Substitutions in a minibinder against an Avibacterium paragallinarum glycosyltransferase

The binder covers a largely hydrophobic stretch of β-sheet, with adjoining helices and loops, on a glycosyltransferase family 2 protein from Avibacterium paragallinarum. The target sequence shown may be a single domain of that protein. All structures and binding outcomes here come from computation, and none has been measured.

Target: MKFSIIIPFYQAEHHILVSLTSCLNQTYQNFEAIFIDDGSTDNTSSIIESYMVSEPRIKLFKHPKNMGTFWARKTGIEAATGEYILFFRFR

Starting binder, 86 residues: EEPEKEIYLYIRDEDEEEAKEEGKKIKKKIKEYFKKNGIPAEEYEIRIEEYDEENKGLVMVLRARNSRSPLELLEIIIDAVVEAEQ

Predicted structure:
């Protein structure tokens, strides 16, 4: 069974590394981590993109502007290929 | 007092009744795993929402009022789902 972990973010350059490493440190290996950039203007997406070079389980989707949690979930569900989808908001 | 943490589990299944049965099983297993990991029932709530006909899935919402990081909750939830579905 496959899990899709959906992580929406906005302006998260100081927190996103924790979310990335959390997904990668899961003992259950059959997952994809789908990051949804909700219109960030900081370095968050660049950090994620650097990990995507060597980690195919990480995916990134970008919104043209901040559209809010509802639309981020919709984007994540549409992109997800897992039988189970988990949404997290890290604070 | 920590703010509530919200985690949504979406169970894909084109058969609404099978999705509901899976949801019940998974909810029970999550409760077992939370108890096993020292999270008392008073510190969380699990709600199963109505079946989503548009996206063909069942939504389970977990709200937790404890000091566990979302990371720790993710690990526990994944382990519970895997065990429930073997």
């Amino acid at each position: 069974m496959k899990f899709s972990i959906i992580i929406p973010f906005y302006q998260a350059e100081h927190h996103i590394l924790v979310s990335l490493t959390s997904c990668l440190n899961q003992t259950y290996q059959n997952f994809e981590a789908i990051f949804i950039d909700d219109g960030s203007t900081d370095n968050t997406s660049s950090i994620i993109e650097s990990y995507m070079v060597s980690e195919p389980r990480i995916k990134l989707f970008k919104h043209p502007k901040n559209m809010g949690t509802f639309w981020a979930r919709k984007t994540g569900i549409e992109a997800a290929t897992g039988e189970y989808i988990l949404f997290f908001r890290f604070r | 007092e920590e703010p509530e943490k919200e985690i949504y589990l979406y169970i894909r299944d084109e058969d609404e009744e099978e999705a509901k049965e899976e949801g019940k099983k998974i909810k029970k297993k999550i409760k077992e795993y939370f108890k096993k990991n020292g999270i008392p029932a008073e510190e969380y709530e699990i709600r199963i929402e109505e079946y989503d006909e548009e996206n063909k899935g069942l939504v389970m919402v977990l709200r937790a009022r404890n000091s566990r990081s979302p990371l720790e909750l993710l690990e526990i939830i994944i382990d519970a789902v895997v065990e429930a579905e073997q």

The binder's first strand pairs with the target strand around Ile85 and Phe87, while its second helix lies across target Phe3, Tyr28, Leu86 and Phe88. Substitutions are always in the binder. Each mutant is built on and compared with the incumbent, the best design so far.

Glu6Leu/Val82Gln replaces a strand glutamate that only grazes the target and a helix valine resting on target Phe3 and Tyr28. Computed binding goes down. Leu6 meets target Arg89, while Gln82 keeps Tyr28 but trades Phe3 for Met1. A polar amide may suit this aromatic patch less well than valine.

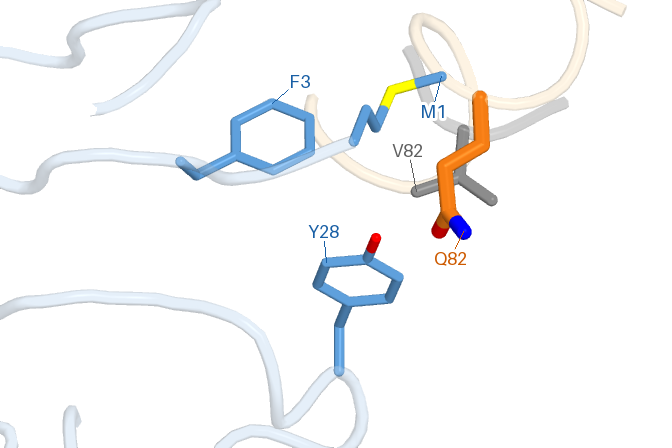
Val82Gln near target Met1, Phe3 and Tyr28, with the old side chain gray, the new one orange and target residues blue. Only one of the repeated predictions is pictured each time, with dashes for its possible hydrogen bonds; the text goes by what most predictions agree on, which may be fewer bonds.

Val81Phe/Glu85Ile alters two helix residues: Val81 touches target Phe3 and Tyr84, and Glu85 lies against target Met1 and hydrogen-bonds to Tyr84. This mutant comes out behind in the prediction. Both replacements keep their neighbors, but that hydrogen bond disappears, as does the backbone bond from binder Arg12 to target Glu83. The bulky ring may be disturbing the nearby strand pairing.

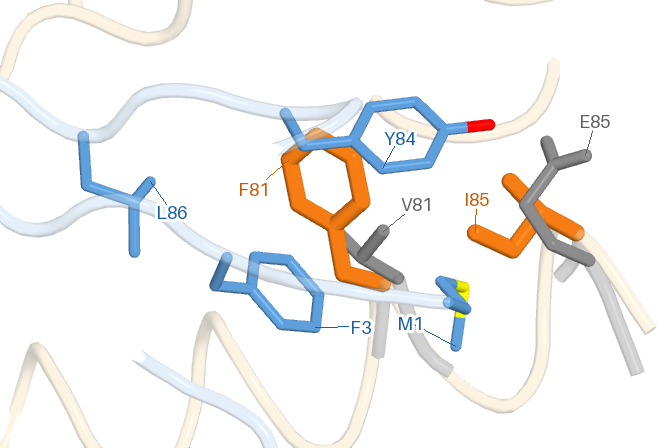
Val81Phe/Glu85Ile beside target Met1, Phe3, Tyr84 and Leu86.

Leu74Met/Ile77Asn/Ile78Gln changes the middle of the helix, where Leu74 contacts target Ile5, Gln26 and Phe88, Ile77 brushes target Leu86, and Ile78 covers target Phe3, Gln26, Tyr28 and Leu86. Predicted affinity is about the same, and the incumbent stays. Met74 lets go of Phe88 and Gln78 of Tyr28, but Asn77 settles against Leu86 and Gln78 hydrogen-bonds to Gln26, which perhaps compensates.

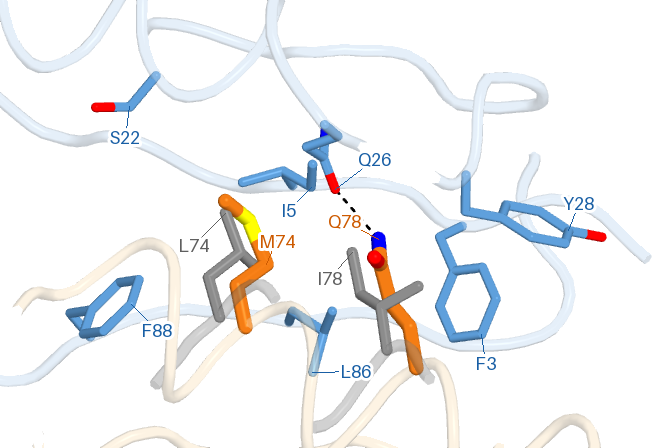
Leu74Met and Ile78Gln with target Phe3, Ile5, Gln26, Tyr28, Leu86 and Phe88.

In Leu9Val/Glu22Leu, the strand leucine starts against target Tyr84 and Leu86, and the glutamate, in the first helix, scarcely reaches Tyr84. Predicted binding is weaker. Val9 retains only Leu86, and although Leu22 now meets Tyr84, it apparently cannot make up for the shorter strand side chain.

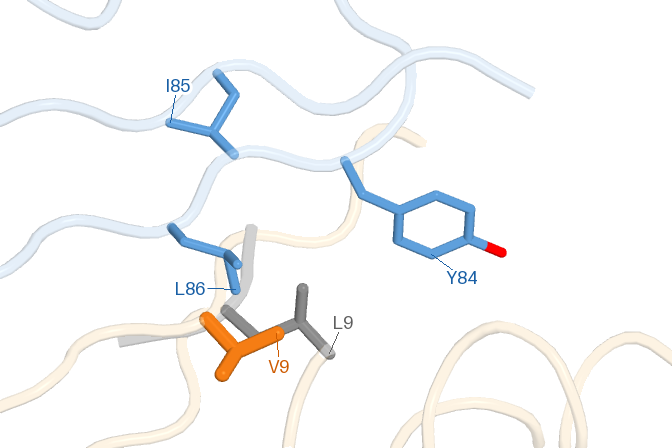
Leu9Val opposite target Tyr84, Ile85 and Leu86.

Tyr8Val/Val81Ile removes a ring lying on target Arg73 and Phe87 and lengthens the valine beside target Phe3 and Tyr84. Computed binding goes up, making this the incumbent. Val8 gives up Arg73 but keeps its packing and backbone bond with Phe87. Ile81 has the same partners as valine and may fill the space better, though neither substitution is tested alone.

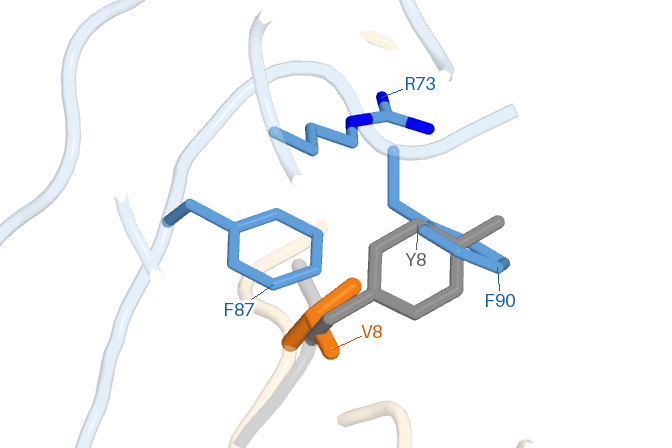
Tyr8Val near target Arg73, Phe87 and Phe90.

Glu4Leu/Leu9Ala pairs a change at a loop glutamate, barely in reach of target Arg89, with truncation of the leucine on target Tyr84 and Leu86. The predicted effect is negative. Neither new residue makes much contact, and binder Tyr10 slips off target Ile77 and Phe87. As with valine, position 9 seems to need more hydrophobic bulk.

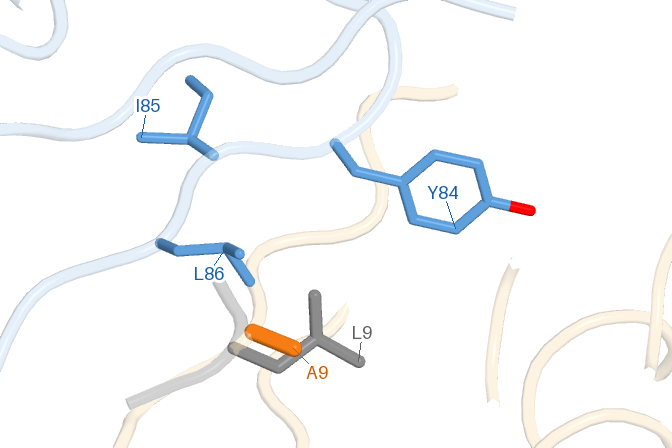
Leu9Ala opposite target Tyr84, Ile85 and Leu86.

Arg12Lys/Glu75Gln exchanges an arginine that touches target Ile85 and bonds to the target Ala80 backbone, along with a glutamate skirting target Gln26 and Thr27. Predicted binding is essentially unchanged, so neither is kept. Lys12 bonds to the target Ile77 backbone instead, and Gln75 hydrogen-bonds to Thr27. Either basic side chain can plausibly serve the carbonyls at this helix end.

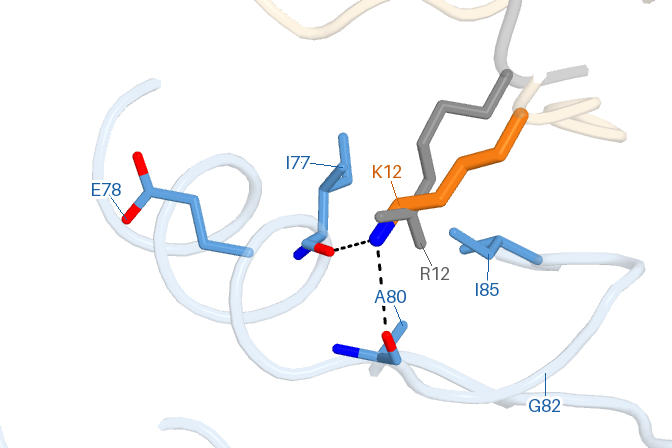
Arg12Lys among target Ile77, Glu78, Ala80, Gly82 and Ile85.

Val8Tyr/Leu71Phe restores tyrosine in place of the valine on target Phe87 and enlarges a leucine that touches only target Ser22. The mutant comes out ahead in the prediction and becomes the incumbent. Tyr8 adds packing and a hydrogen bond with target Arg89, while Phe71 extends to target Ser19 and Phe88. Since tyrosine was earlier removed in an improved mutant, the new phenylalanine is the likelier, though unproven, source of the gain.

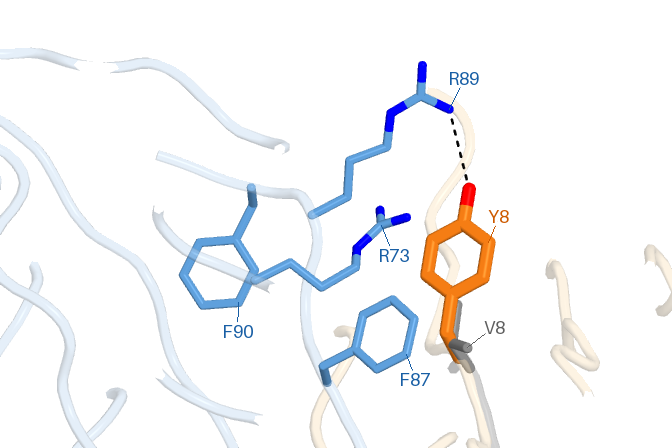
Val8Tyr with target Arg73, Phe87, Arg89 and Phe90.

Tyr8Pro/Arg12Ala/Phe71Leu takes away the tyrosine paired with target Phe87, the arginine bonded to the target Ile77 backbone, and the ring on target Ser19, Ser22 and Phe88. Predicted affinity is far lower, and the binder cannot be placed reliably on the target. Proline has no amide hydrogen and fits poorly in a strand, so broken pairing is a reasonable guess, with the other losses possibly adding to it.

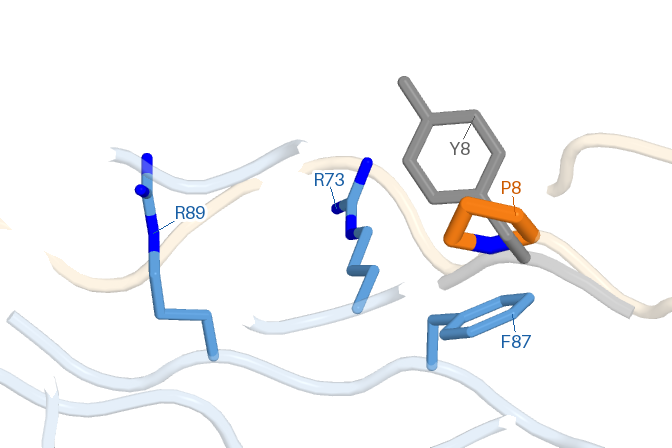
Tyr8Pro near target Arg73, Phe87 and Arg89.

Asp15Ser/Asp79Asn replaces a loop aspartate and a helix aspartate, neither in lasting contact with the target. Predicted binding is stronger, and both substitutions are carried forward. Ser15 stays clear, and Asn79 only brushes target Thr27 and Tyr28. Elsewhere, binder Pro70 reaches target Val18, and the Phe71 backbone bonds to target Ser22 and Gln26. The helix may sit better, but the substituted residues' own contacts do not explain the gain.

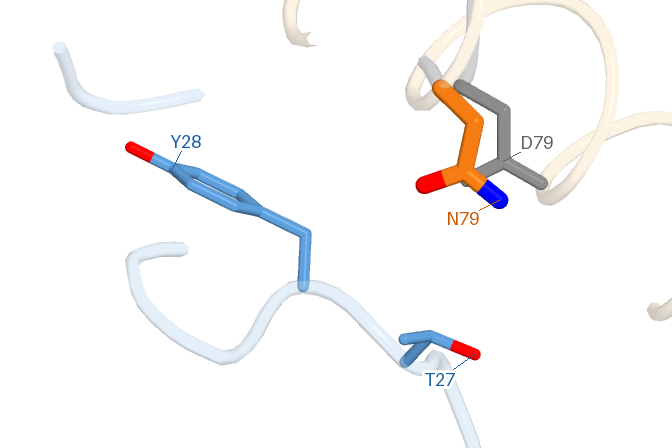
Asp79Asn beside target Thr27 and Tyr28.

Glu4Ala/Asn55Val/Ile81Val affects a glutamate that touches target Phe88 and forms a salt bridge with target Arg91, a loop asparagine at the fringe of the interface, and the isoleucine on target Phe3 and Tyr84. Computed binding goes down sharply. Ala4 loses the salt bridge, Val55 has no persistent partner, and Val81 keeps the same neighbors. Looser packing at 81 and the missing charge pair could both contribute.

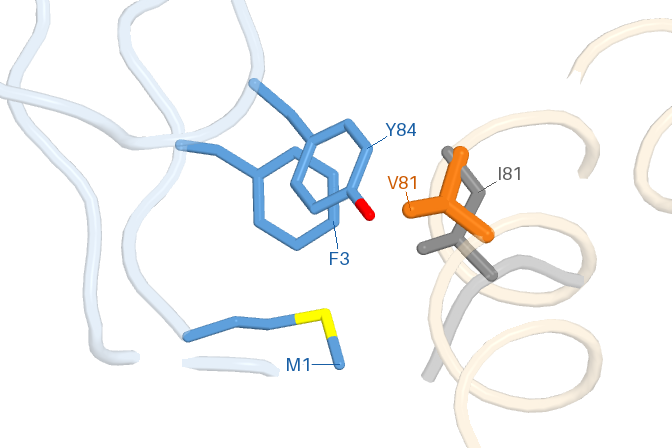
Ile81Val with target Met1, Phe3 and Tyr84.

Glu6Ser/Glu75Asp/Ile81Tyr alters a salt bridge to target Arg89, a glutamate bonded to target Gln26 and Thr27, and the same isoleucine on Phe3 and Tyr84. This design comes out far behind in the prediction. Ser6 loses the bridge, Asp75 holds Thr27 but releases Gln26, and Tyr81 finds no new partner. As with phenylalanine at 81, binder Leu9 parts from target Tyr84, hinting that a ring crowds this spot.

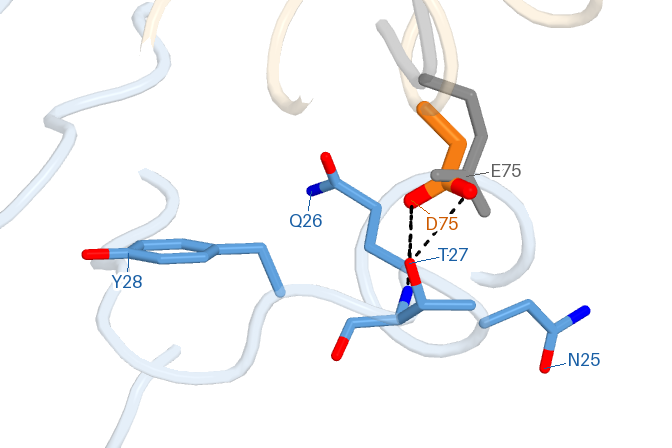
Glu75Asp along target Asn25, Gln26, Thr27 and Tyr28.

Gly57Leu/Ser67Arg adds bulk in the third strand and in a loop, at positions with no regular target contact. The predicted effect is roughly neutral, and the incumbent stands. Leu57 reaches target Ile85, while Arg67 stays unengaged. Lost packing from binder Glu4, Tyr8 and Leu9 may cancel the new contact.

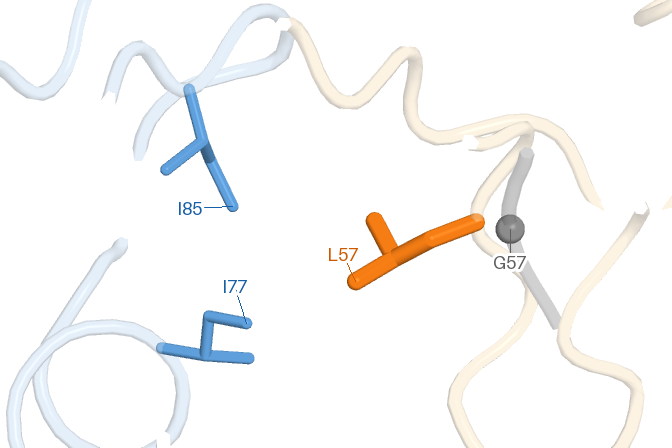
Gly57Leu near target Ile77 and Ile85, with the old binder superimposed on the new pose.

Gly57Leu/Leu74Val/Glu75Asn repeats the glycine substitution and shortens both the leucine on target Ile5, Ser22, Cys23, Gln26 and Phe88 and the glutamate on target Gln26 and Thr27. Predicted affinity is higher, giving a new incumbent. Leu57 again meets target Ile85, Val74 rests on target Leu86 and Phe88, and Asn75 preserves the hydrogen bonds without a charge. Because Leu57 brought no gain alongside Arg67, the helix changes probably matter, perhaps by letting binder Phe71 sit deeper.

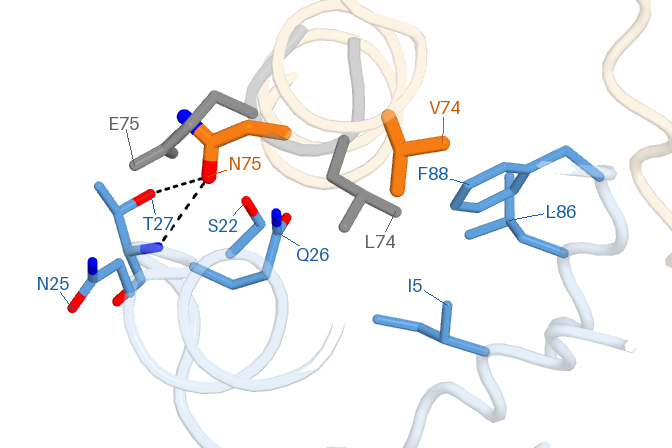
Leu74Val and Glu75Asn with target Ile5, Ser22, Gln26, Thr27, Leu86 and Phe88.

Pro70Leu/Phe71Asp changes the start of the helix, where the proline lies on target Phe88 and Phe90 and the phenylalanine nestles among target Ile7, Ser19, Ser22, Cys23, Phe88 and Phe90. Predicted binding is weaker. Leu70 keeps the proline's partners, but Asp71 holds only Ser22, with a hydrogen bond. Putting a small charged group in a largely nonpolar pocket is the likely cost.

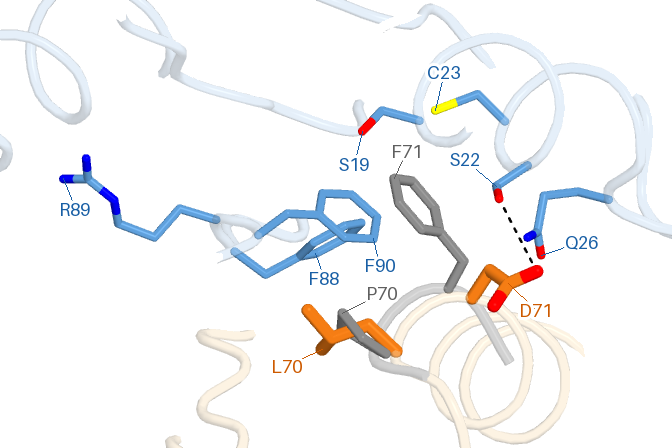
Pro70Leu/Phe71Asp among target Ser19, Ser22, Cys23, Phe88 and Phe90.

Tyr10Ser/Asn79Trp replaces a strand tyrosine covering target Ile77 and Ile85 and an asparagine now hydrogen-bonded to target Thr27. The predicted effect is strongly negative. Ser10 keeps the backbone bond to Ile85 but covers neither isoleucine, and Trp79 finds no stable contact. Strand pairing probably needs side-chain packing to support it, although the lost Thr27 bond may share the blame.

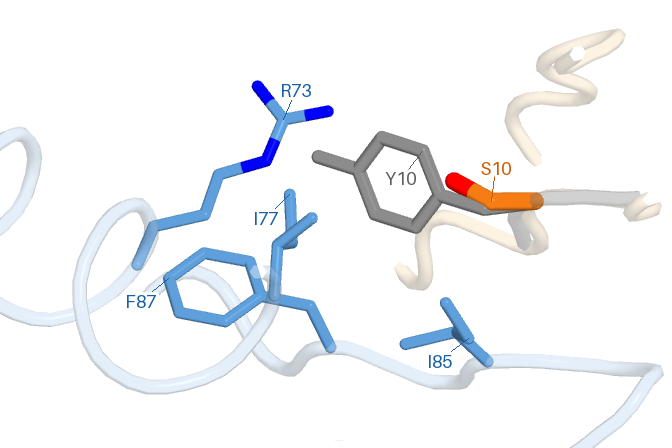
Tyr10Ser near target Arg73, Ile77, Ile85 and Phe87.

The best design overall carries Asp15Ser/Gly57Leu/Leu71Phe/Leu74Val/Glu75Asn/Asp79Asn/Val81Ile. Its predicted binding is far stronger than that of the starting binder, and its interface is modelled with confidence.

Final binder: EEPEKEIYLYIRDESEEEAKEEGKKIKKKIKEYFKKNGIPAEEYEIRIEEYDEENKLLVMVLRARNSRSPFELVNIIINAIVEAEQ

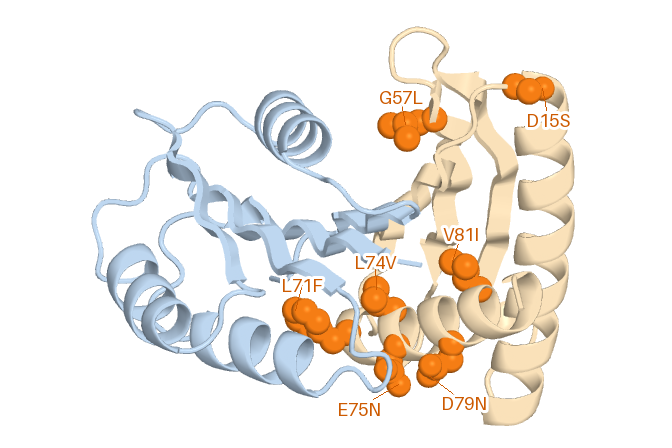
The final complex, with the target pale blue, the binder pale orange and the side chains that differ from the start as orange spheres.

The predictions favor a binder that extends the target's sheet and covers its hydrophobic faces, although the combined substitutions leave each position's share uncertain. On the binder strand, positions 8, 10 and 12 pair with the backbone of target Phe87, Ile85 and Glu83. Position 8 accepts tyrosine or valine, 9 does best with leucine against target Leu86, 10 with an aromatic ring over target Ile77 and Ile85, and 12 with arginine or lysine.

On the binder helix, the predictions favor phenylalanine at 71 in the pocket beside target Phe88, a compact valine at 74, and branched aliphatic residues at 78, 81 and 82 around target Phe3, with isoleucine preferred at 81. Neutral asparagines at 75 and 79 suit the polar edge at target Gln26 and Thr27. The features to avoid, judging by the mutants with weaker predicted binding, are proline in the paired strand, small residues at 9 or 10, a charge at 71, bulky rings at 79 or 81, and glutamine at 82.